The starting design is a nanobody directed at a DUF4468 domain-containing protein from Pedobacter cryoconitis.

Target: MKRLLFLIFLFPFILRAQTDTVNTFVFPGIQDSIPGTSLILKNNILLFQKVYSSALNKEELASALRSFLPTVNSFELSDVTNQTTYQLKGKISNYFVNFLKYGDGYRGVAYLIYFPLNADVLIQIKDKKYRVTISNLIVQQYYESSIINKDNAALESFLTKDDRSKIQKSNKLMKTAQYINYELTTSFDLNSTAKVTDDF

Starting nanobody: EVQLAESGGGLVEPGGSLRLSCAASGRTDRVVYLGWGRQAPGKQRELVATIFRSGHTHYVDSVKGRFTISRDNAKNTVYLQMNSLKPEDTAVYYCNAIRPSTRIDSSESWGQGTQVTVSS

The predicted pose of the binder on its target:
């Protein structure tokens, strides 16, 4: 009786709780964030991270996501060797934000909106939720005859100040980030396709 | 800097078609996209179709499936094929070009416009 209770408390809680938060489930601290979005600044790098809720358990959710993800525009799953049952990896390539879908259209947004995005995508699946992490957000310099600059490629090079340590919170840049955030949010929302049918 | 010359507007019956053309000249080497906007009486000008240098296109929902934007890269000319025209498509149509002015800001050029009238 005492040995069973002692073993239960020691193994699952003490070993996990005593290890510090440097395990794979702990990300580096957030330096800054863009209000009203899932865009965060960590280690001078901008990334998107959002948890989506679902009624599905993790097995059902993994199956649903594998059926859904091939329908996501500009997205491809990576090779099978980079996947596990509950961890999916892929890439966004040449993603054009359709700014005409949003109320003001092109008004008050930054020039970067006219260029396509590349990014890496990680999807982690648990019972009744999945987390989408989108990193290495790269603005492709679509017309590049006169300007080639590594800092111009990374999305944070447009949206940060003070050597990428803080978000540049001008109205124009924040509105641009909100468009990008909405596009990424809706693209990976499993429930957003429940309404999409063949309209005619 | 960028000069835009439109042509092809006119009067057409509902269900009819028109093809608008816009020739871009001047400093076109830095143009990131070309587009068509329209302004109906009493309304703000809205972009309706855009085409990027890659050939990628966007449309507003009200014209999707009826309008087709295309470009001739050799001529720096953009076209708007407008099919299945409706009275609500009646507007002055403007050609639009976007180029950088700073790293964050863009400058836009607009043509003088061409009238499209769809009358029943």
């Amino acid at each position: 009786m005492k040995r069973l209770l002692f073993l239960i408390f020691l193994f699952p809680f003490i070993l996990r709780a005593q290890t510090d938060t440097v395990n794979t489930f702990v990300f580096p601290g957030i330096q800054d964030s863009i209000p009203g979005t899932s865009l965060i600044l960590k280690n001078n790098i901008l990334l998107f991270q959002k948890v989506y809720s679902s009624a599905l358990n993790k097995e059902e959710l993994a199956s649903a996501l594998r059926s859904f993800l091939p329908t996501v525009n500009s997205f491809e799953l990576s090779d099978v060797t980079n996947q596990t049952t509950y961890q999916l990896k892929g890439k966004i390539s040449n993603y054009f934000v359709n700014f005409l879908k949003y109320g003001d259209g092109y008004r008050g947004v930054a020039y970067l909106i006219y260029f396509p995005l590349n990014a890496d995508v990680l999807i982690q699946i648990k019972d009744k939720k999945y987390r989408v992490t989108i990193s290495n957000l790269i603005v492709q310099q679509y017309y590049e005859s006169s300007i080639i600059n590594k800092d111009n490629a990374a999305l944070e090079s447009f949206l940060t100040k003070d050597d990428r340590s803080k978000i540049q919170k001008s109205n124009k840049l924040m509105k641009t980030a909100q468009y990008i955030n909405y596009e990424l949010t809706t693209s990976f929302d499993l429930n957003s396709t429940a309404k999409v049918t063949d309209d005619f | 800097e960028v000069q835009l010359a439109e042509s092809g507007g006119g009067l057409v019956e509902p269900g009819g078609s028109l093809r608008l053309s816009c020739a871009a000249s001047g400093r076109t080497d830095r143009v990131v996209y070309l587009g068509w906007g329209r302004q109906a009486p009493g309304k703000q000008r809205e972009l309706v179709a855009t085409i990027f240098r890659s050939g990628h296109t966007h449309y507003v929902d009200s014209v999707k499936g009826r309008f087709t934007i295309s470009r001739d890269n050799a001529k720096n000319t953009v076209y708007l094929q407008m099919n299945s025209l409706k009275p609500e498509d009646t507007a002055v149509y403007y050609c639009n070009a976007i180029r950088p002015s700073t790293r964050i800001d863009s400058s836009e050029s607009w043509g003088q416009g061409t009238q499209v009238t769809v009358s029943s």

Residues are numbered sequentially along each chain, not by an antibody scheme. The binder's V32 and Y33 (CDR1) and F52 (CDR2) lie against an aromatic stretch of the target comprising F96, F99, Y111, Y114 and F115. CDR3 runs past target Y111, while framework L47 and W110 meet target Y106.

All structures and outcomes here are computed, not measured. Each variant is compared with the reference, the best design up to that point.

## Variant 1

Binder R53 (CDR2) rests on target Y142 and Y143, and P100 (CDR3) on Y111. Does R53W/P100E disrupt association with the target?

Result: Yes, association is predicted to suffer. The pose shifts: W53 finds target F115, Q141, Y143 and S146, while E100 hydrogen-bonds to Y111 and forms a salt bridge with K150. Burying a charge among aromatics may cost more than those bonds repay, though neither mutation is tested alone.

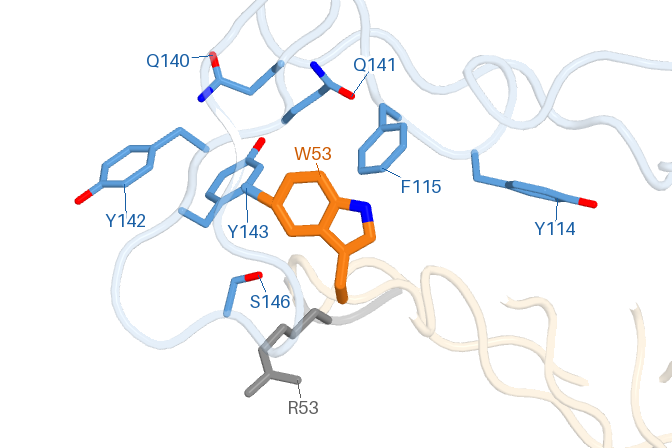
R53W near target F115, Y142 and Y143, with the old side chain gray, the new one orange and target residues blue. Dashes in these pictures mark polar contacts in a single prediction; a bond that most other predictions lack is treated as absent in the text.

## Variant 2

Binder I98 (CDR3) contacts target Y114. Does the I98V variant lose affinity?

Result: No, predicted affinity is preserved. Valine still reaches Y114, so the extra carbon seems dispensable.

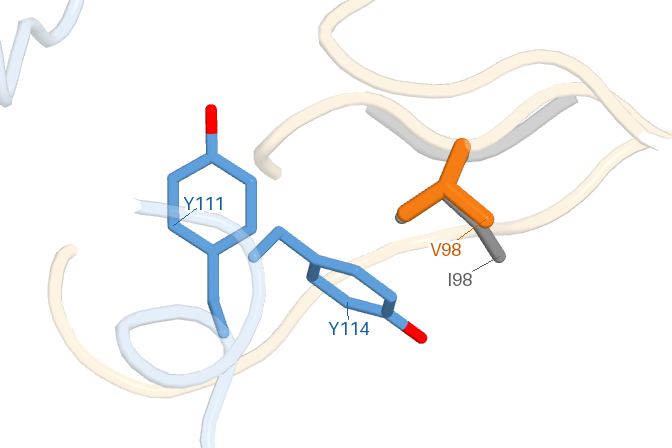
I98V with target Y111 and Y114.

## Variant 3

Binder I104 (CDR3) touches target A110 and L173 and shares a backbone hydrogen bond with Y111. How does I104Y change binding?

Result: Modelled binding stays about as it is. Tyrosine trades target A110 for F158, keeping L173 and the backbone bond, which may matter more than side-chain size.

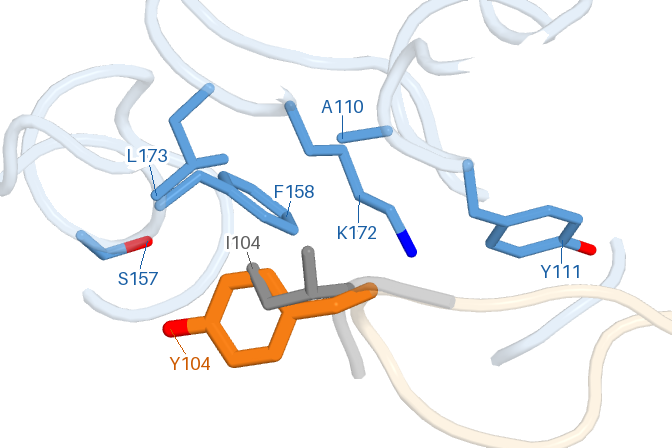
I104Y with target A110, Y111, F158 and L173.

## Variant 4

Binder R53 meets target Y142 and Y143, and neighboring S54 meets Y142. Does R53W/S54Q strengthen or weaken the complex?

Result: Neither, by prediction. W53 settles on target F115 and Q54 on F96. Tolerance of tryptophan here hints that P100E was the burden in variant 1.

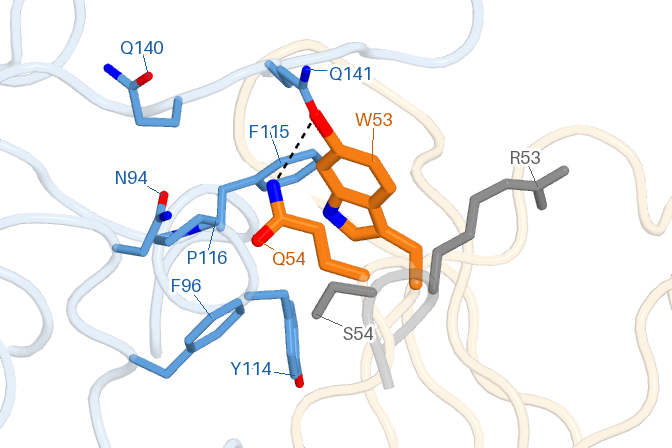
R53W/S54Q with target F96 and F115.

## Variant 5

Binder R53 lies along target Y142 and Y143. Does R53T disrupt association?

Result: No, computed association is essentially unaffected. Threonine makes no lasting contact, and binder R45 loses its backbone bond to target R107, so these interactions appear to contribute little.

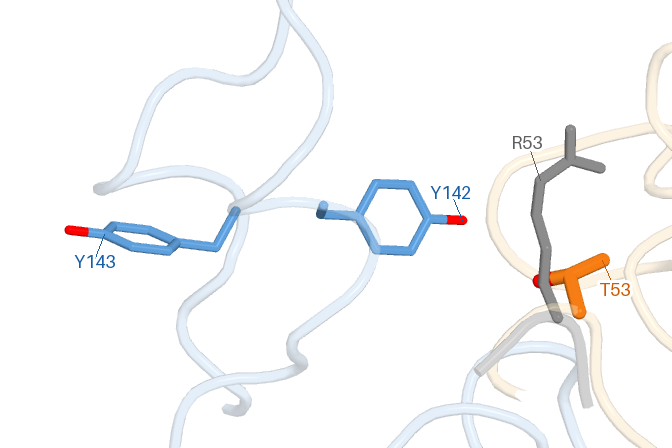
R53T with target Y142 and Y143.

## Variant 6

Binder Y33 (CDR1) sits against target F99 and Y114. Does the Y33F variant lose affinity?

Result: No, it gains predicted affinity and becomes the reference. Phenylalanine keeps both partners, though binder R30 leaves target Y143. Removing the hydroxyl probably avoids burying a polar group between rings.

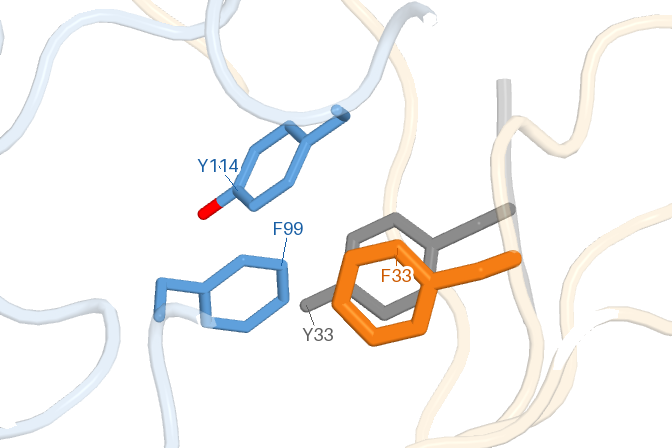
Y33F with target F99 and Y114.

## Variant 7

Binder H58 (CDR2) touches target F96, N98 and L100, while P100 now meets Y111 and E144. How does H58V/P100N change binding?

Result: It erodes predicted binding. V58 loses target F96, and the new asparagine retains only Y111. A polar residue at binder position 100 may again be unsuitable, but the two effects cannot be separated.

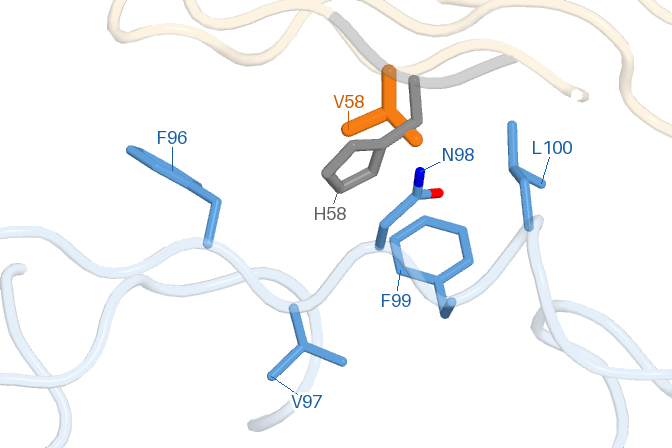
H58V with target F96, N98 and L100.

## Variant 8

With F33 in place, binder I98 still contacts target Y114. Does I98V strengthen or weaken the complex?

Result: It does neither in the model. Valine keeps Y114. New hydrogen bonds from binder H58 to the target's V97 backbone and from S106 to Y114 bring no evident benefit.

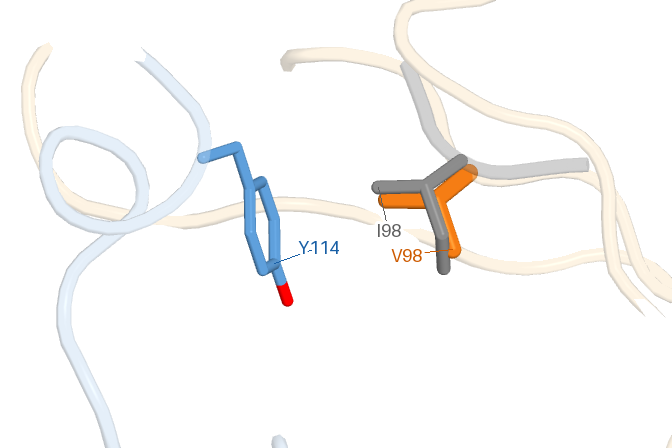
I98V beside target Y114.

## Variant 9

Binder P100 contacts target Y111 and E144, which T102 (CDR3) only grazes. Does P100L/T102F disrupt association?

Result: No, association is predicted to improve, making this the reference. In a shifted pose, leucine nestles among target Y111, F115 and I148, while F102 has no stable partner. Binder F33 and I98 gain target Y106, and Y59 makes a backbone hydrogen bond to N98. Leucine filling a hydrophobic patch is plausible, although its effect is not isolated.

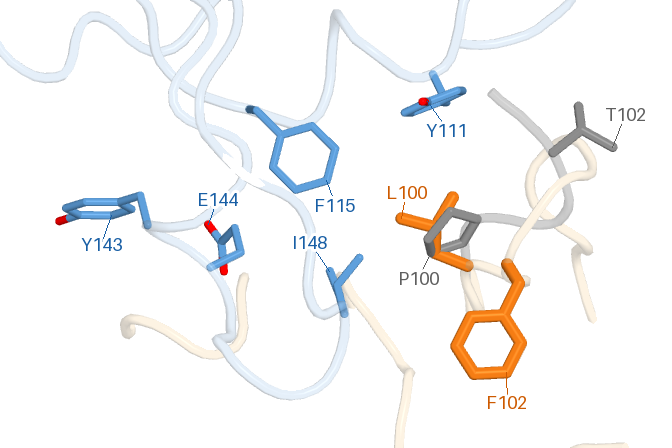
P100L/T102F with target Y111, F115, E144 and I148.

## Variant 10

Binder S54 now only brushes target F96, Y143 and E144. Does the S54Y variant lose affinity?

Result: Yes, much of the predicted affinity is lost. Tyrosine finds no firm contact and the pose moves, parting binder F33 from target F99 and binder L100 from I148. Glutamine was tolerated in an earlier pose, so the rigid ring may be what fails to fit.

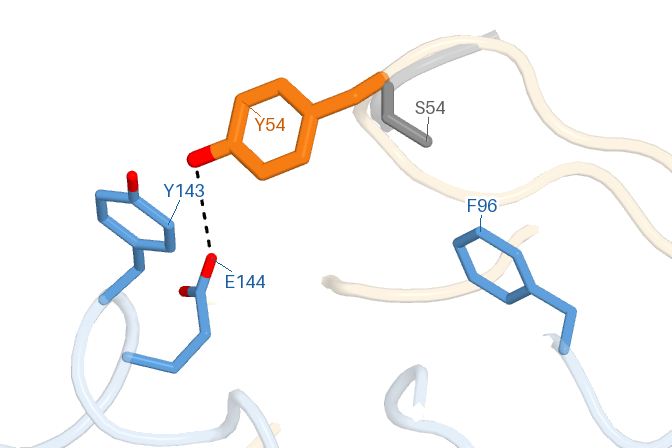
S54Y with target F96, Y143 and E144.

## Variant 11

Binder F33 touches target F99, Y106 and Y114, and the backbone of Y59 (CDR2) bonds to N98. How does F33P/Y59R change binding?

Result: It sharply erodes modelled binding. P33 retains only Y114, and R59 loses the bond and merely skims target L100. Both the missing ring and the missing bond could contribute.

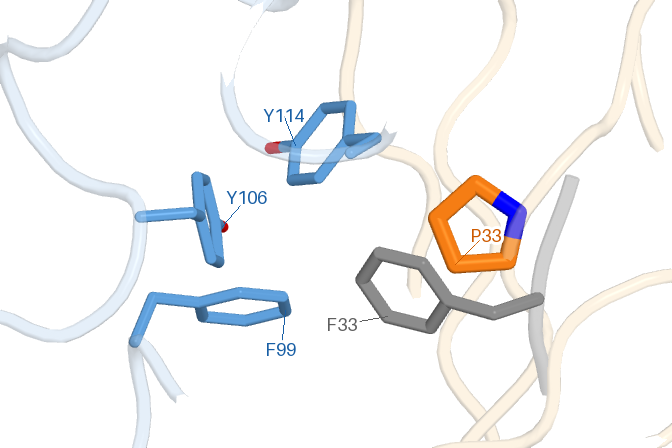
F33P with target F99, Y106 and Y114.

## Variant 12

Binder F52 rests on target F99 and Y114, with S54 loosely near F96, Y143 and E144. Does F52L/S54N strengthen or weaken the complex?

Result: It greatly weakens the predicted complex. The pose shifts, L52 contacts only target F96, and N54 scarcely reaches it. Binder F33 also loses F99 and Y106, suggesting that the pair unsettles the aromatic core.

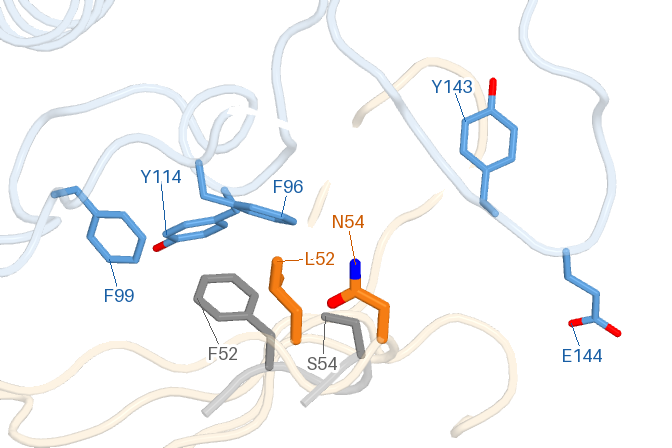
F52L/S54N with target F96, F99 and Y114.

## Variant 13

Binder H58 meets target N98, F99 and L100, whereas F102 has no consistent partner. Does H58D/F102I disrupt association?

Result: No, computed association is promoted, and this becomes the reference. D58 touches only N98, and I102 remains unengaged. The contacts explain neither the gain nor which mutation provides it.

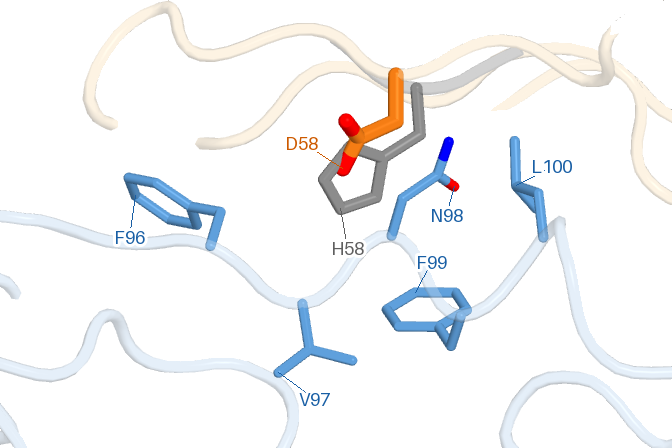
H58D with target N98, F99 and L100.

## Variant 14

Binder F33 contacts target F99, Y106 and Y114, while F52 contacts F96, F99 and Y114. Does the F33W/F52L variant lose affinity?

Result: Yes, predicted affinity falls steeply. W33 loses Y114, L52 loses F99, and binder Y59 no longer bonds to target N98. The two phenylalanines likely fit this surface closely. Both F52L variants fare badly, though each carries a second mutation.

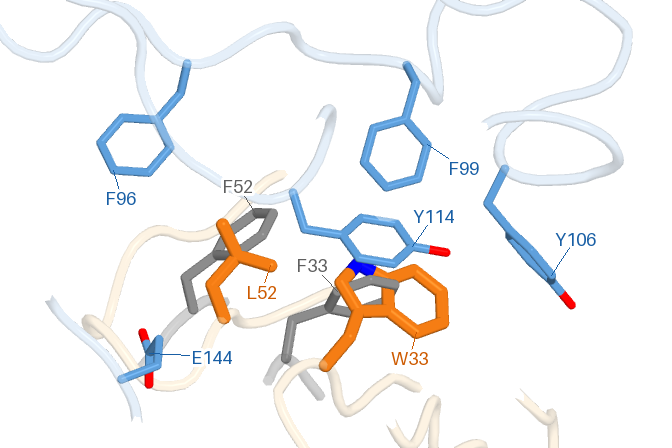
F33W/F52L with target F96, F99, Y106 and Y114.

## Variant 15

In CDR3, binder N96 grazes target Y106, while E108 lies against it, hydrogen-bonds to it and forms a salt bridge with R107. How does N96R/E108I change binding?

Result: Binding is predicted to erode severely. R96 leans on Y106, but I108 makes no steady contact, and binder V32, F33 and F52 each lose an aromatic partner. Removing an acid while adding a positive charge near target R107 is a likely cause.

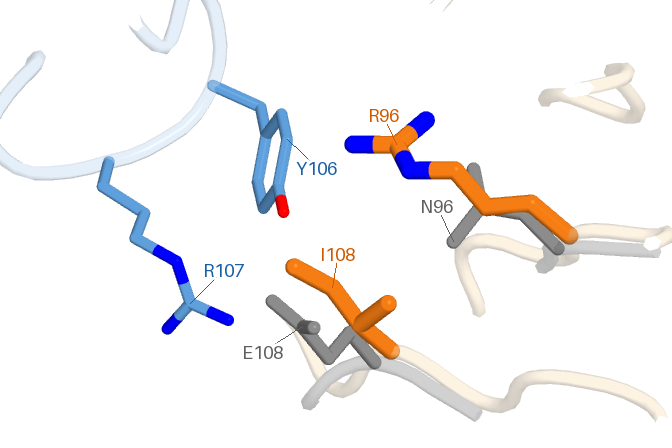
N96R/E108I with target Y106 and R107.

## Variant 16

Binder R53 now rests on target I147. Does R53K strengthen or weaken the complex?

Result: Neither, as modelled. Lysine only brushes target E144 and S146, again suggesting a permissive position.

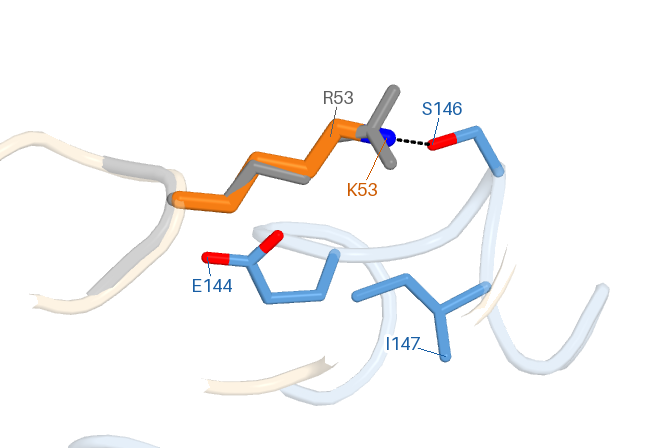
R53K with target E144, S146 and I147.

## Variant 17

Binder I98 now touches both target Y106 and Y114. Does I98V disrupt association?

Result: No, predicted association is about the same. Valine keeps both tyrosines, so either beta-branched residue appears sufficient.

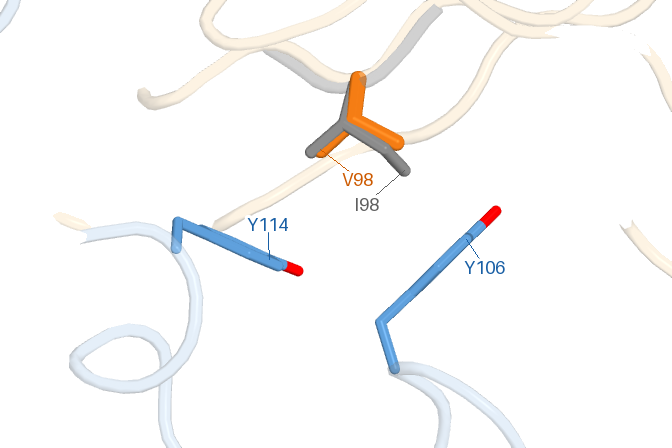
I98V with target Y106 and Y114.

## Variant 18

Binder F33 and I98 share target Y106 and Y114, and F33 also reaches F99. Does the F33L/I98L variant lose affinity?

Result: Yes, the predicted loss is large. L98 keeps both tyrosines, but L33 only skims Y106, and binder Y59 loses its bond to target N98. The missing ring is the likelier cause, though I98L is never tested alone.

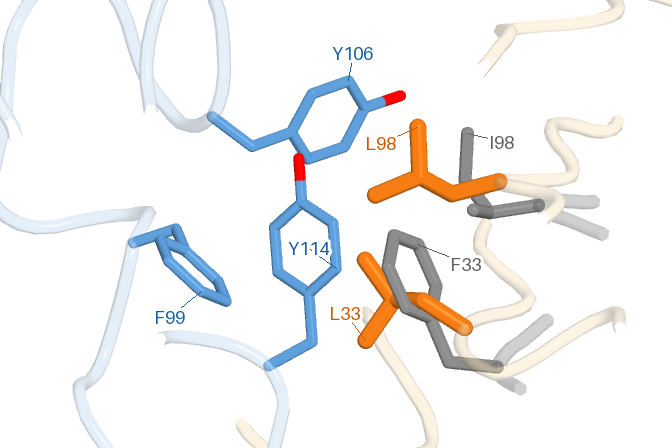
F33L/I98L with target F99, Y106 and Y114.

## What the predictions favor

The best design is variant 13, carrying Y33F/H58D/P100L/T102I. Its modelled interface is confident, and its predicted binding is far better than the starting design's.

Final nanobody: EVQLAESGGGLVEPGGSLRLSCAASGRTDRVVFLGWGRQAPGKQRELVATIFRSGHTDYVDSVKGRFTISRDNAKNTVYLQMNSLKPEDTAVYYCNAIRLSIRIDSSESWGQGTQVTVSS

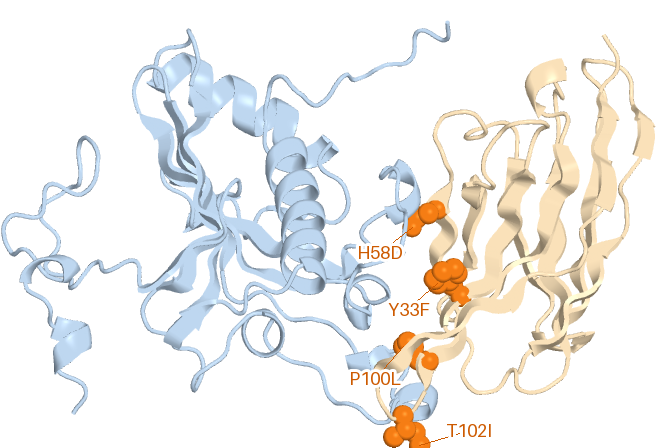
The final complex, with the target pale blue, the binder pale orange and side chains that differ from the start as orange spheres.

The predictions favor a closely fitted hydrophobic core over target F96, F99, Y106, Y111, Y114 and F115. It calls for phenylalanine at binder positions 33 and 52, isoleucine or valine at 98, and leucine at 100. Only at position 33 does a single mutation show a gain. Around this core, the favored design keeps binder E108 paired with target Y106 and R107, and the Y59 backbone bonded to target N98.

Binder position 53 accepts varied side chains, and 104 accepted tyrosine in the starting pose. D58 and I102 are favored as a pair, for unclear reasons. The clearest thing to avoid is tyrosine at 54. Paired mutations also caution against replacing either core phenylalanine, placing a polar residue at 100, or removing the acid at 108 while adding a positive charge nearby.